# A minibinder interface with UDP-N-acetylglucosamine kinase

The starting design is a helical minibinder of 63 residues that sits against a bacterial UDP-N-acetylglucosamine kinase. All structures and binding outcomes here are computed rather than measured.

Target sequence: MSKNMMIFAGPNGAGKTTLAYEYLDVFNYYYLSADAIATELAPDGKFHDVKIQAGRKFFHQLNNLIAEGKDIIIESTLSGLGFQRIIQRFKQANYTITISFIYLETPEVCIKRIKERVLKGGHHVPEKDVKRRFIRSKNNFWHTYKNQADYWHLFYNTNYSFIEVAIGQDTKFTVTDEALFKLFLRDLNGVT

Starting binder sequence: MKKDYERLGMTPEEYAFYEEENKDIFEQAKAQGIDPVEDAKDDDKVSKAYIVAVVEEFRARKQ

This is the structural model for those sequences.
């Protein structure tokens, strides 16, 4: 039986959790959330105090789910290159890797959505980190991470309506919304 | 100016182990003109959990 890992990716505030929950309503996936673990360990929001504990718990749960052969959902910004080690672990366990990358028009939209989530008890992210990660996540997805996935989908989030912009399999992809795809490319390094 | 191991909250020996385990990622970051330490710090909680796991593996091997 094939084992599936789905990565919901994109900058902070892009709607990763919202889209992931739509999949959980339809499919029998185990949702492993680093944010949920940090919130459980530090309900007062002092996440730096529980960094080591959260990391241990995340990897313990990850290893158990992989050993059980469960279908797994993980969220990641993909703003750093280190997530490649997580993908390698799943590949070594013979998982099929799917990445759903979500983007917004500007980092300012991301910042607005993060502020709304913080008012509802969500995790804070400094604005300069959001702006930097907005560009880094797009570049890392396009140049690095999509090449490590068996399947990928590119989604534009407009007011929590997710528009599919492109669909990839292996080394090929199809653009399903030309204007939004050009918008995605606008912010890539060396691409205008 | 902080040393690289201090920037990641590691001892020098832990950092040497981490750097060797992630040599290809460090080289990839440098090739993009990015400080590998800043790249590691720029990750979300999932990637930071991996950093913790590597450090714990190193500590276990020393015992």
């Amino acid at each position: 039986m094939s084992k599936n890992m789905m990565i919901f990716a994109g900058p902070n505030g892009a709607g990763k959790t919202t889209l992931a929950y739509e999949y959980l309503d339809v499919f029998n996936y185990y949702y492993l959330s680093a944010d949920a673990i940090a919130t459980e360990l530090a309900p007062d929001g002092k996440f730096h105090d529980v960094k080591i504990q959260a990391g241990r718990k995340f990897f313990h749960q990850l290893n158990n789910l992989i050993a059980e052969g469960k279908d797994i959902i993980i969220e990641s910004t993909l703003s750093g290159l280190g997530f490649q080690r997580i993908i390698q672990r799943f590949k070594q366990a013979n998982y099929t890797i799917t990445i759903s990358f979500i983007y917004l028009e500007t980092p300012e939209v991301c910042i607005k959505r993060i502020k709304e989530r913080v008012l509802k008890g969500g995790h804070h992210v400094p604005e300069k980190d959001v702006k930097r990660r907005f560009i880094r996540s797009k570049n890392n997805f396009w140049h690095t991470y999509k090449n490590q996935a068996d399947y990928w989908h590119l989604f534009y989030n407009t007011n929590y309506s997710f528009i599919e912009v492109a669909i990839g399999q292996d080394t090929k992809f199809t653009v399903t919304d030309e204007a939004l795809f050009k918008l995605f490319l606008r912010d890539l390094n060396g691409v205008t | 100016m902080k040393k690289d191991y201090e920037r990641l909250g590691m001892t020098p020996e832990e950092y040497a182990f981490y750097e060797e385990e992630n040599k290809d990622i460090f080289e990839q970051a440098k090739a993009q003109g990015i400080d590998p330490v800043e790249d590691a710090k720029d990750d979300d909680k999932v990637s930071k959990a991996y950093i913790v796991a590597v450090v714990e593996e190193f500590r276990a091997r020393k015992q």

Binder helix 2 lies against target L81 and R85, while helix 3 brings aspartates to target R132, R133 and R136. A short loop then passes target S76 and T77 and leads into helix 4, which crosses a hydrophobic surface that includes target F58, F59 and I86. Each mutant carries one edit to the binder and is compared with the baseline, the best design so far.

## Helix 4 and the surface around target L81

Y50F removes the hydroxyl from a helix 4 tyrosine that rests on target F59, R85 and I86. In silico, the mutant performs about as well as the baseline and is not adopted. The ring keeps target F59 and I86 and trades R85 for R89, while binder N22 loses its hydrogen bond to target R85. The hydroxyl appears dispensable.

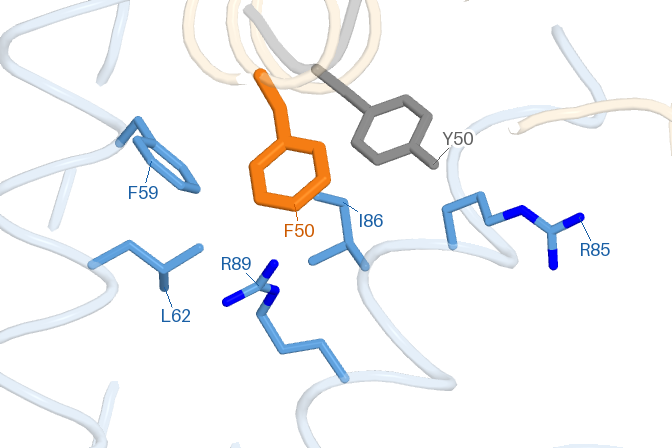
Binder edit Y50F, with the old side chain in gray, the new one in orange, and target F59, L62, R85, I86 and R89 in blue. Throughout, dashed lines are the polar contacts of just the one model drawn; the text counts only contacts that most of the models share.

S47A replaces a helix 4 serine that only grazes target G82 and F83. Predicted affinity is essentially unchanged, and serine stays. Alanine makes the same marginal contact, which suggests that this hydroxyl adds little.

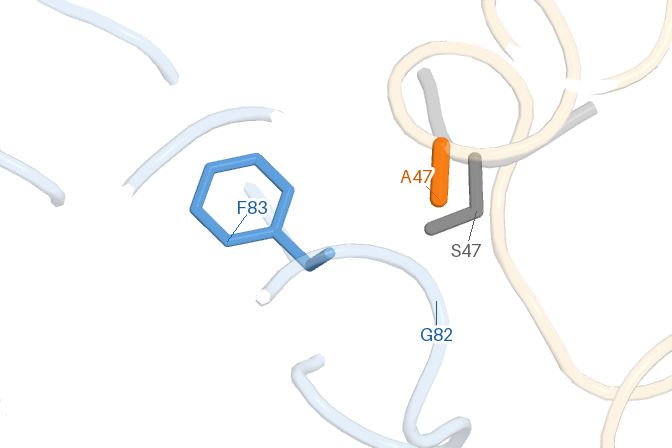
Binder edit S47A beside target G82 and F83.

In helix 3, D39Y replaces an aspartate that contacts target G80 and L81, hydrogen-bonds to the L81 backbone and forms a salt bridge with target R136. The edit is expected to reduce affinity. Tyrosine leans on target L81 and R136 and hydrogen-bonds to target N140, but this probably cannot replace a carboxylate that satisfies both a backbone group and a positive charge.

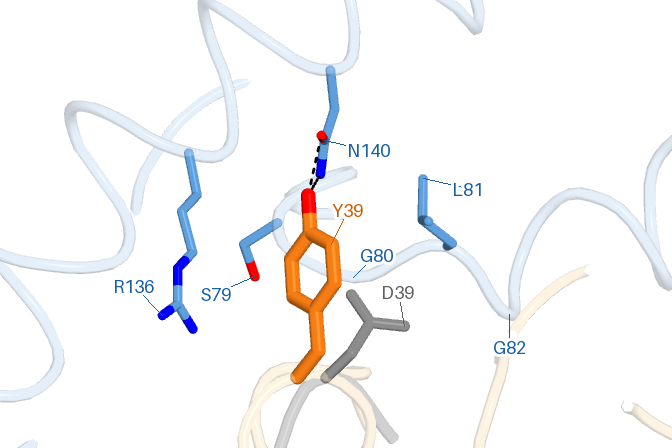
Binder edit D39Y with target G80, L81, R136 and N140.

I25V shortens a helix 2 side chain that lies against target L81 and R85. The mutant is computed to be level with the baseline, which keeps isoleucine. Valine loses contact with target R85 but still reaches L81, apparently enough in this setting.

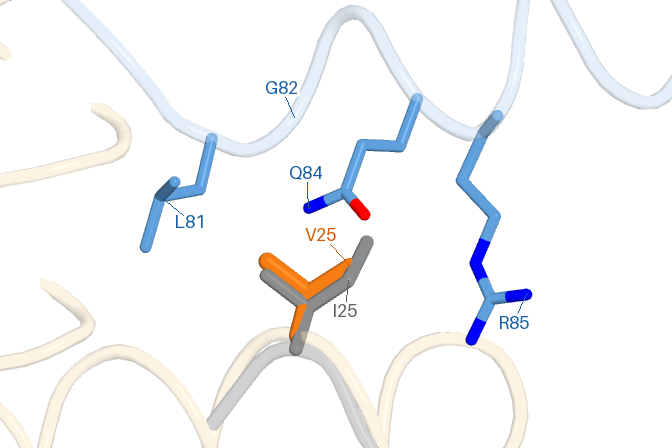
Binder edit I25V near target L81 and R85.

A49D puts a carboxylate where a helix 4 alanine meets target G55, F58 and F59. No clear change in affinity is expected, and the edit is set aside. Aspartate retains target G55 and F58, and binder K45 loses its salt bridge to target D35. New packing elsewhere, including binder Y50 against target L62, may offset the losses.

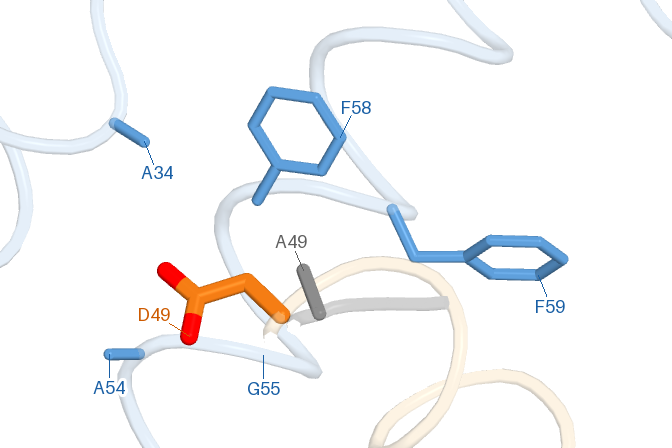
Binder edit A49D facing target G55, F58 and F59.

Farther along helix 4, E56Q neutralizes a glutamate that forms a salt bridge with target R56. The mutant roughly matches the baseline in silico, so glutamate remains. Glutamine only brushes target I52 and R56, implying that the charge pair is not essential here.

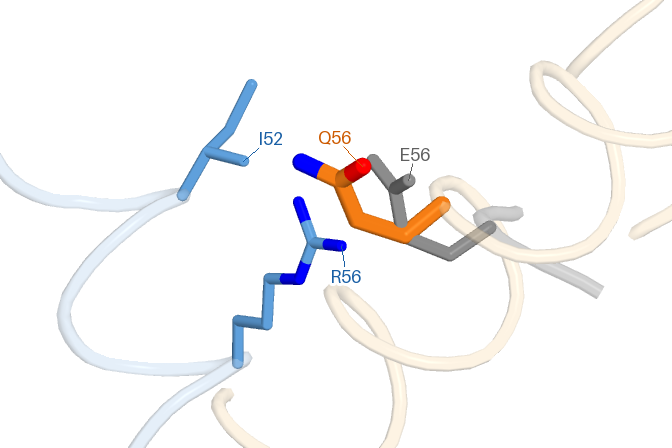
Binder edit E56Q with target I52 and R56.

## The junction of helices 3 and 4, and helix 2

V46K introduces a lysine where valine nestles among target F58, I74, F83 and I86. This mutant underperforms in silico. Lysine hydrogen-bonds to the backbone of target E75 and keeps the hydrophobic neighbors except I86. The cost of moving a charge out of water into this nonpolar pocket likely exceeds the value of the new bond.

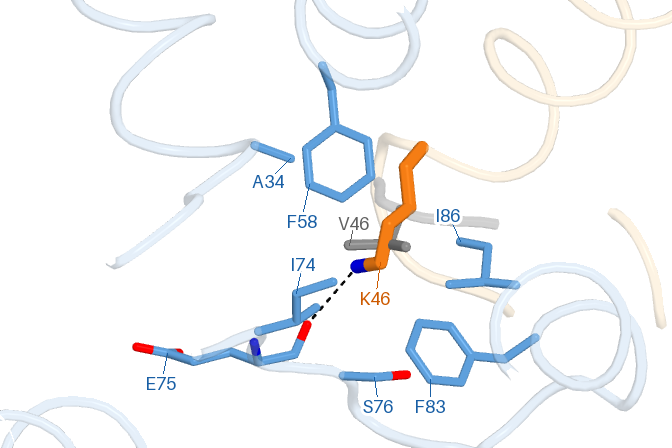
Binder edit V46K among target F58, I74, E75, F83 and I86.

D42Y replaces a helix 3 aspartate that forms salt bridges with target R132 and R133 and hydrogen-bonds through its backbone to target S79. Expected affinity stays about the same, and the baseline stands. Tyrosine keeps only the packing against target R132. Either the ring compensates, or the lost polar interactions contribute little.

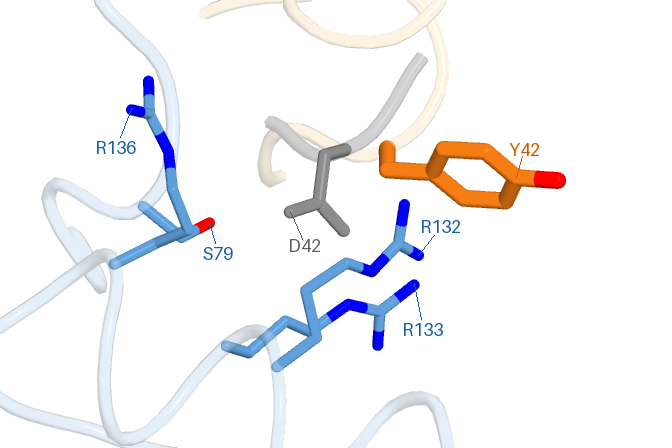
Binder edit D42Y beside target S79, R132 and R133.

I25Y places a large aromatic residue where isoleucine touches target L81 and R85. The mutant underperforms by a wide margin in silico. Tyrosine contacts target L81 and G82, while binder E21 and D24 lose their bonds to target R85 and binder Q28 loses its hydrogen bond to target T144. The ring seems too bulky for helix 2 to stay seated as before.

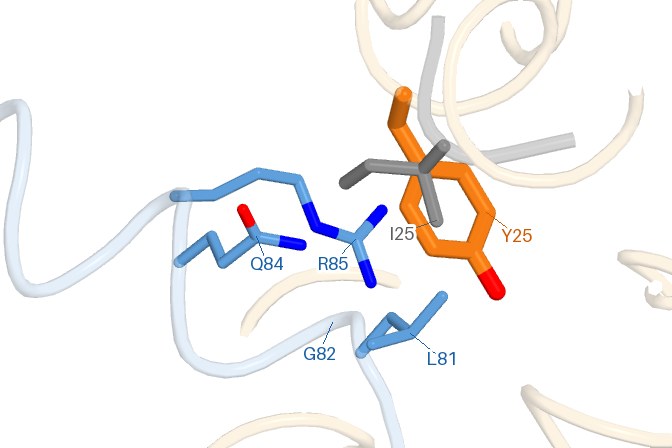
Binder edit I25Y with target L81, G82, Q84 and R85.

## Helix 4 and the loop before it

A49Y enlarges the alanine facing target G55, F58 and F59. The edit is expected to enhance affinity, and the mutant becomes the baseline. Tyrosine preserves those contacts, extends to target A34 and A54, and hydrogen-bonds to the A34 backbone. It likely fills space that alanine leaves empty and that the shorter aspartate cannot span.

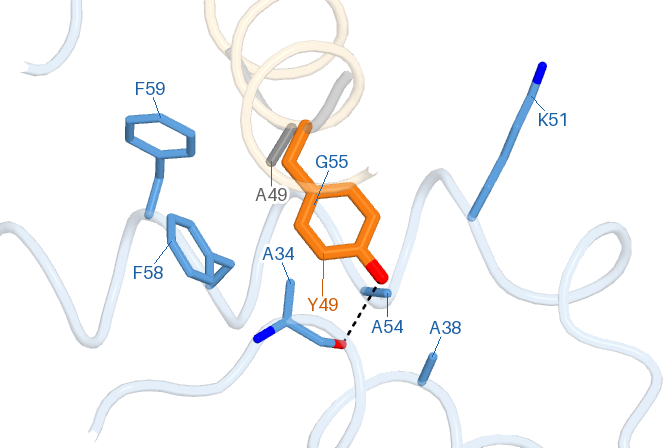
Binder edit A49Y among target A34, A54, G55, F58 and F59.

D44A truncates the loop aspartate that hydrogen-bonds to target S76 and the backbone of target T77. Against the new baseline, the mutant underperforms in silico. Alanine makes neither bond and has only a glancing contact with target R133, which suggests that the carboxylate anchors the loop.

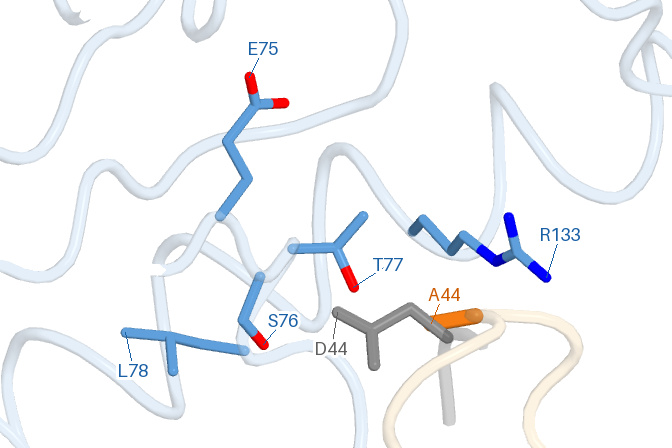
Binder edit D44A near target S76, T77 and R133.

A53E puts a longer, acidic side chain in place of an alanine that touches target F59. The mutant outperforms the baseline in silico, so A53E is carried forward with A49Y. Glutamate still lies against target F59 and adds a salt bridge with target R89, the probable source of the gain.

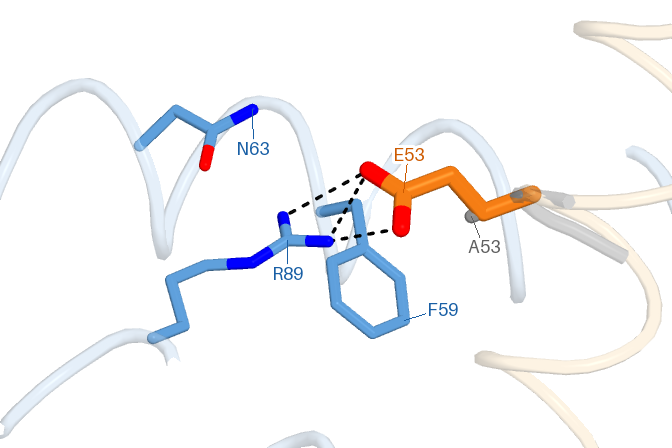
Binder edit A53E with target F59, N63 and R89.

E53L exchanges that glutamate, with its contacts to target F59 and R89, for a nonpolar residue of similar size. Reduced affinity is expected. Leucine keeps target F59 but cannot form the salt bridge, supporting the view that charge matters more than bulk at this position.

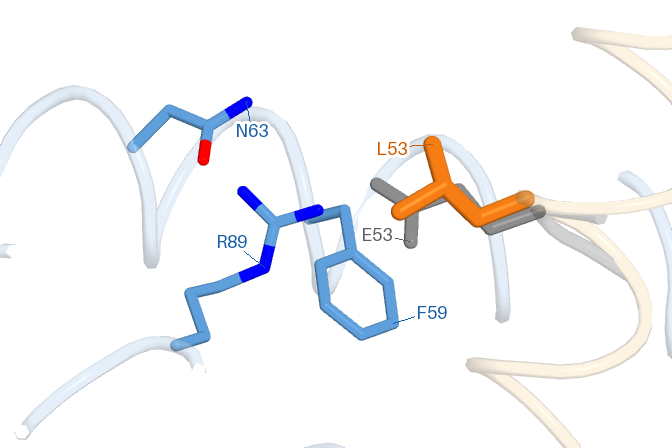
Binder edit E53L beside target F59 and R89.

Y49A restores alanine in place of the tyrosine that stretches from target F58 and F59 to target A34. The reversion underperforms in silico. Contact shrinks back to target G55, F58 and F59 and the hydrogen bond disappears, so the reach of tyrosine appears to remain useful alongside binder E53.

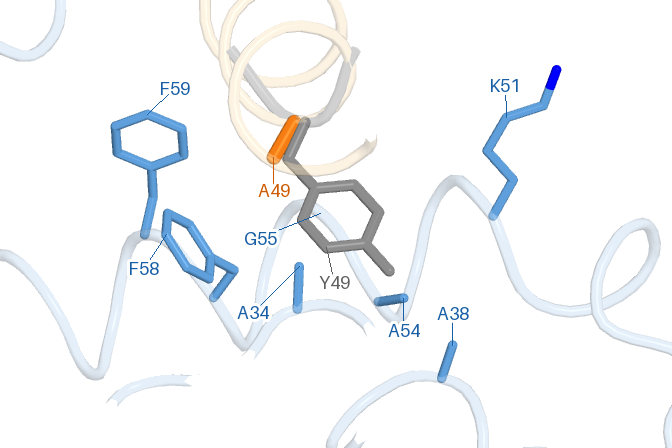
Binder edit Y49A with target A34, A54, G55, F58 and F59.

## The contacts near target R85 and R56

I25T substitutes a smaller, polar residue for the isoleucine against target L81 and R85. This edit is expected to reduce affinity. Threonine retains only target L81, and binder D24 loses its salt bridge with target R85. A hydroxyl is probably a poor substitute for hydrocarbon at this packing site.

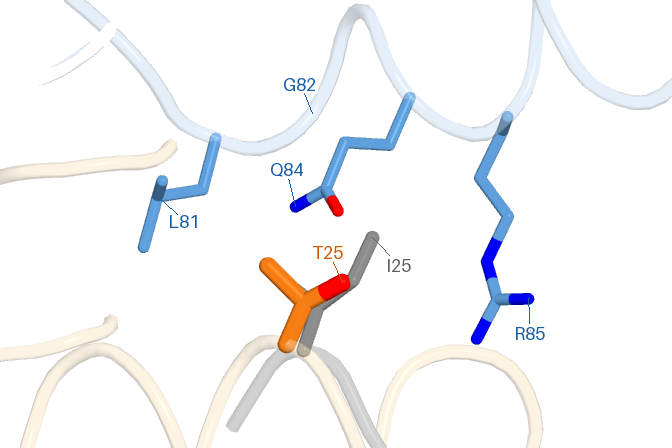
Binder edit I25T near target L81 and R85.

E56V replaces the glutamate paired with target R56 by a short, branched side chain. In silico, the mutant underperforms. Valine touches target R56 without a salt bridge. Because glutamine is tolerated in the starting design, lost charge may not be the whole explanation, and valine's lower helix propensity or nonpolar character may contribute.

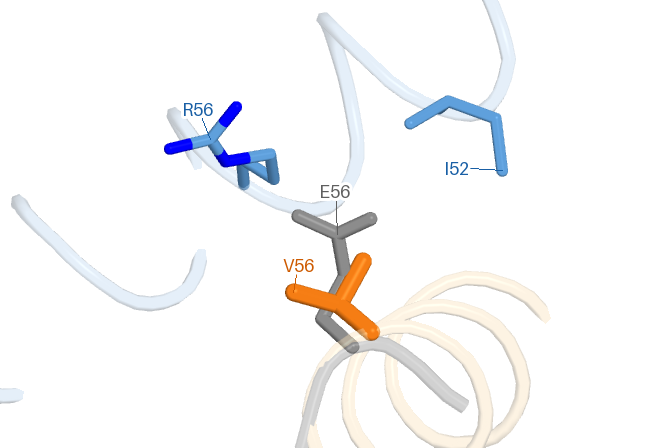
Binder edit E56V with target I52 and R56.

I25V again trims the isoleucine that meets target L81 and R85, now in a baseline carrying A49Y and A53E. Here the edit is expected to reduce affinity. Valine touches both target residues, so its own contacts do not explain the difference from the earlier neutral result. Shifts elsewhere may matter: binder D42 approaches the like-charged target D129, and binder V52 loses contact with target K51.

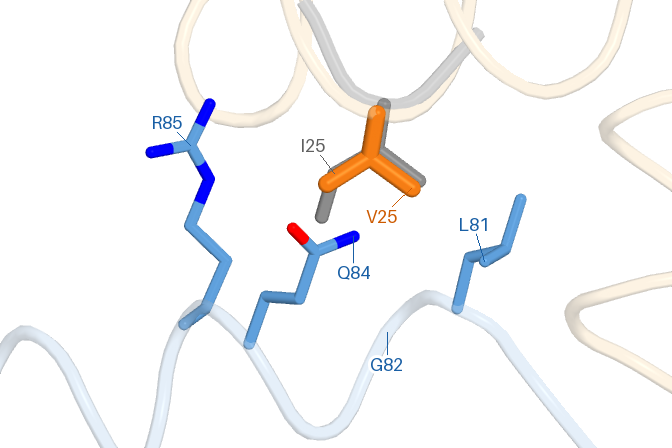
Binder edit I25V with target L81, G82, Q84 and R85.

## The whole interface

The best design carries two edits, A49Y and A53E, both in helix 4. It outperforms the starting design by a large margin in silico, and its interface is predicted with confidence.

Final binder sequence: MKKDYERLGMTPEEYAFYEEENKDIFEQAKAQGIDPVEDAKDDDKVSKYYIVEVVEEFRARKQ

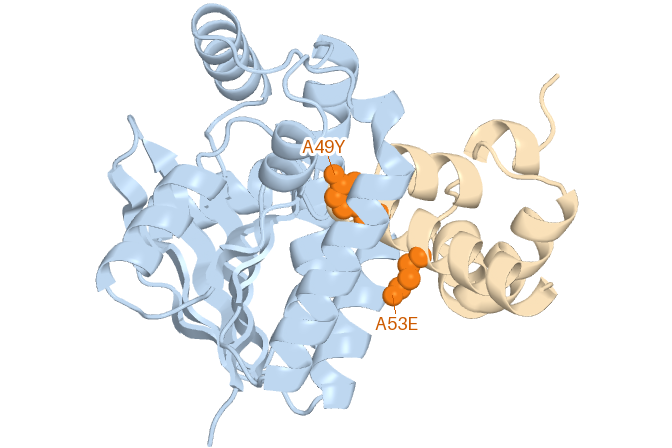
The final complex, with the target in pale blue, the binder in pale orange, and the side chains from A49Y and A53E as orange spheres.

On helix 4, the predictions favor a tyrosine at binder position 49, covering target F58 and F59 while reaching the backbone of target A34, and a glutamate at position 53 that pairs with target R89. They favor nonpolar residues of moderate size at two packing sites: valine at binder position 46, among target F58, F83 and I86, and isoleucine at position 25, against target L81 and R85. Aspartates are preferred at binder positions 39 and 44, where they hydrogen-bond to the target backbone.

The predictions disfavor lysine in the pocket around binder position 46, tyrosine at 39, alanine at 44 and valine at 56. Position 25 is sensitive to added bulk above all, and in the final design to smaller side chains as well. Binder positions 42, 47 and 50 look more permissive, although each is tested with only one alternative.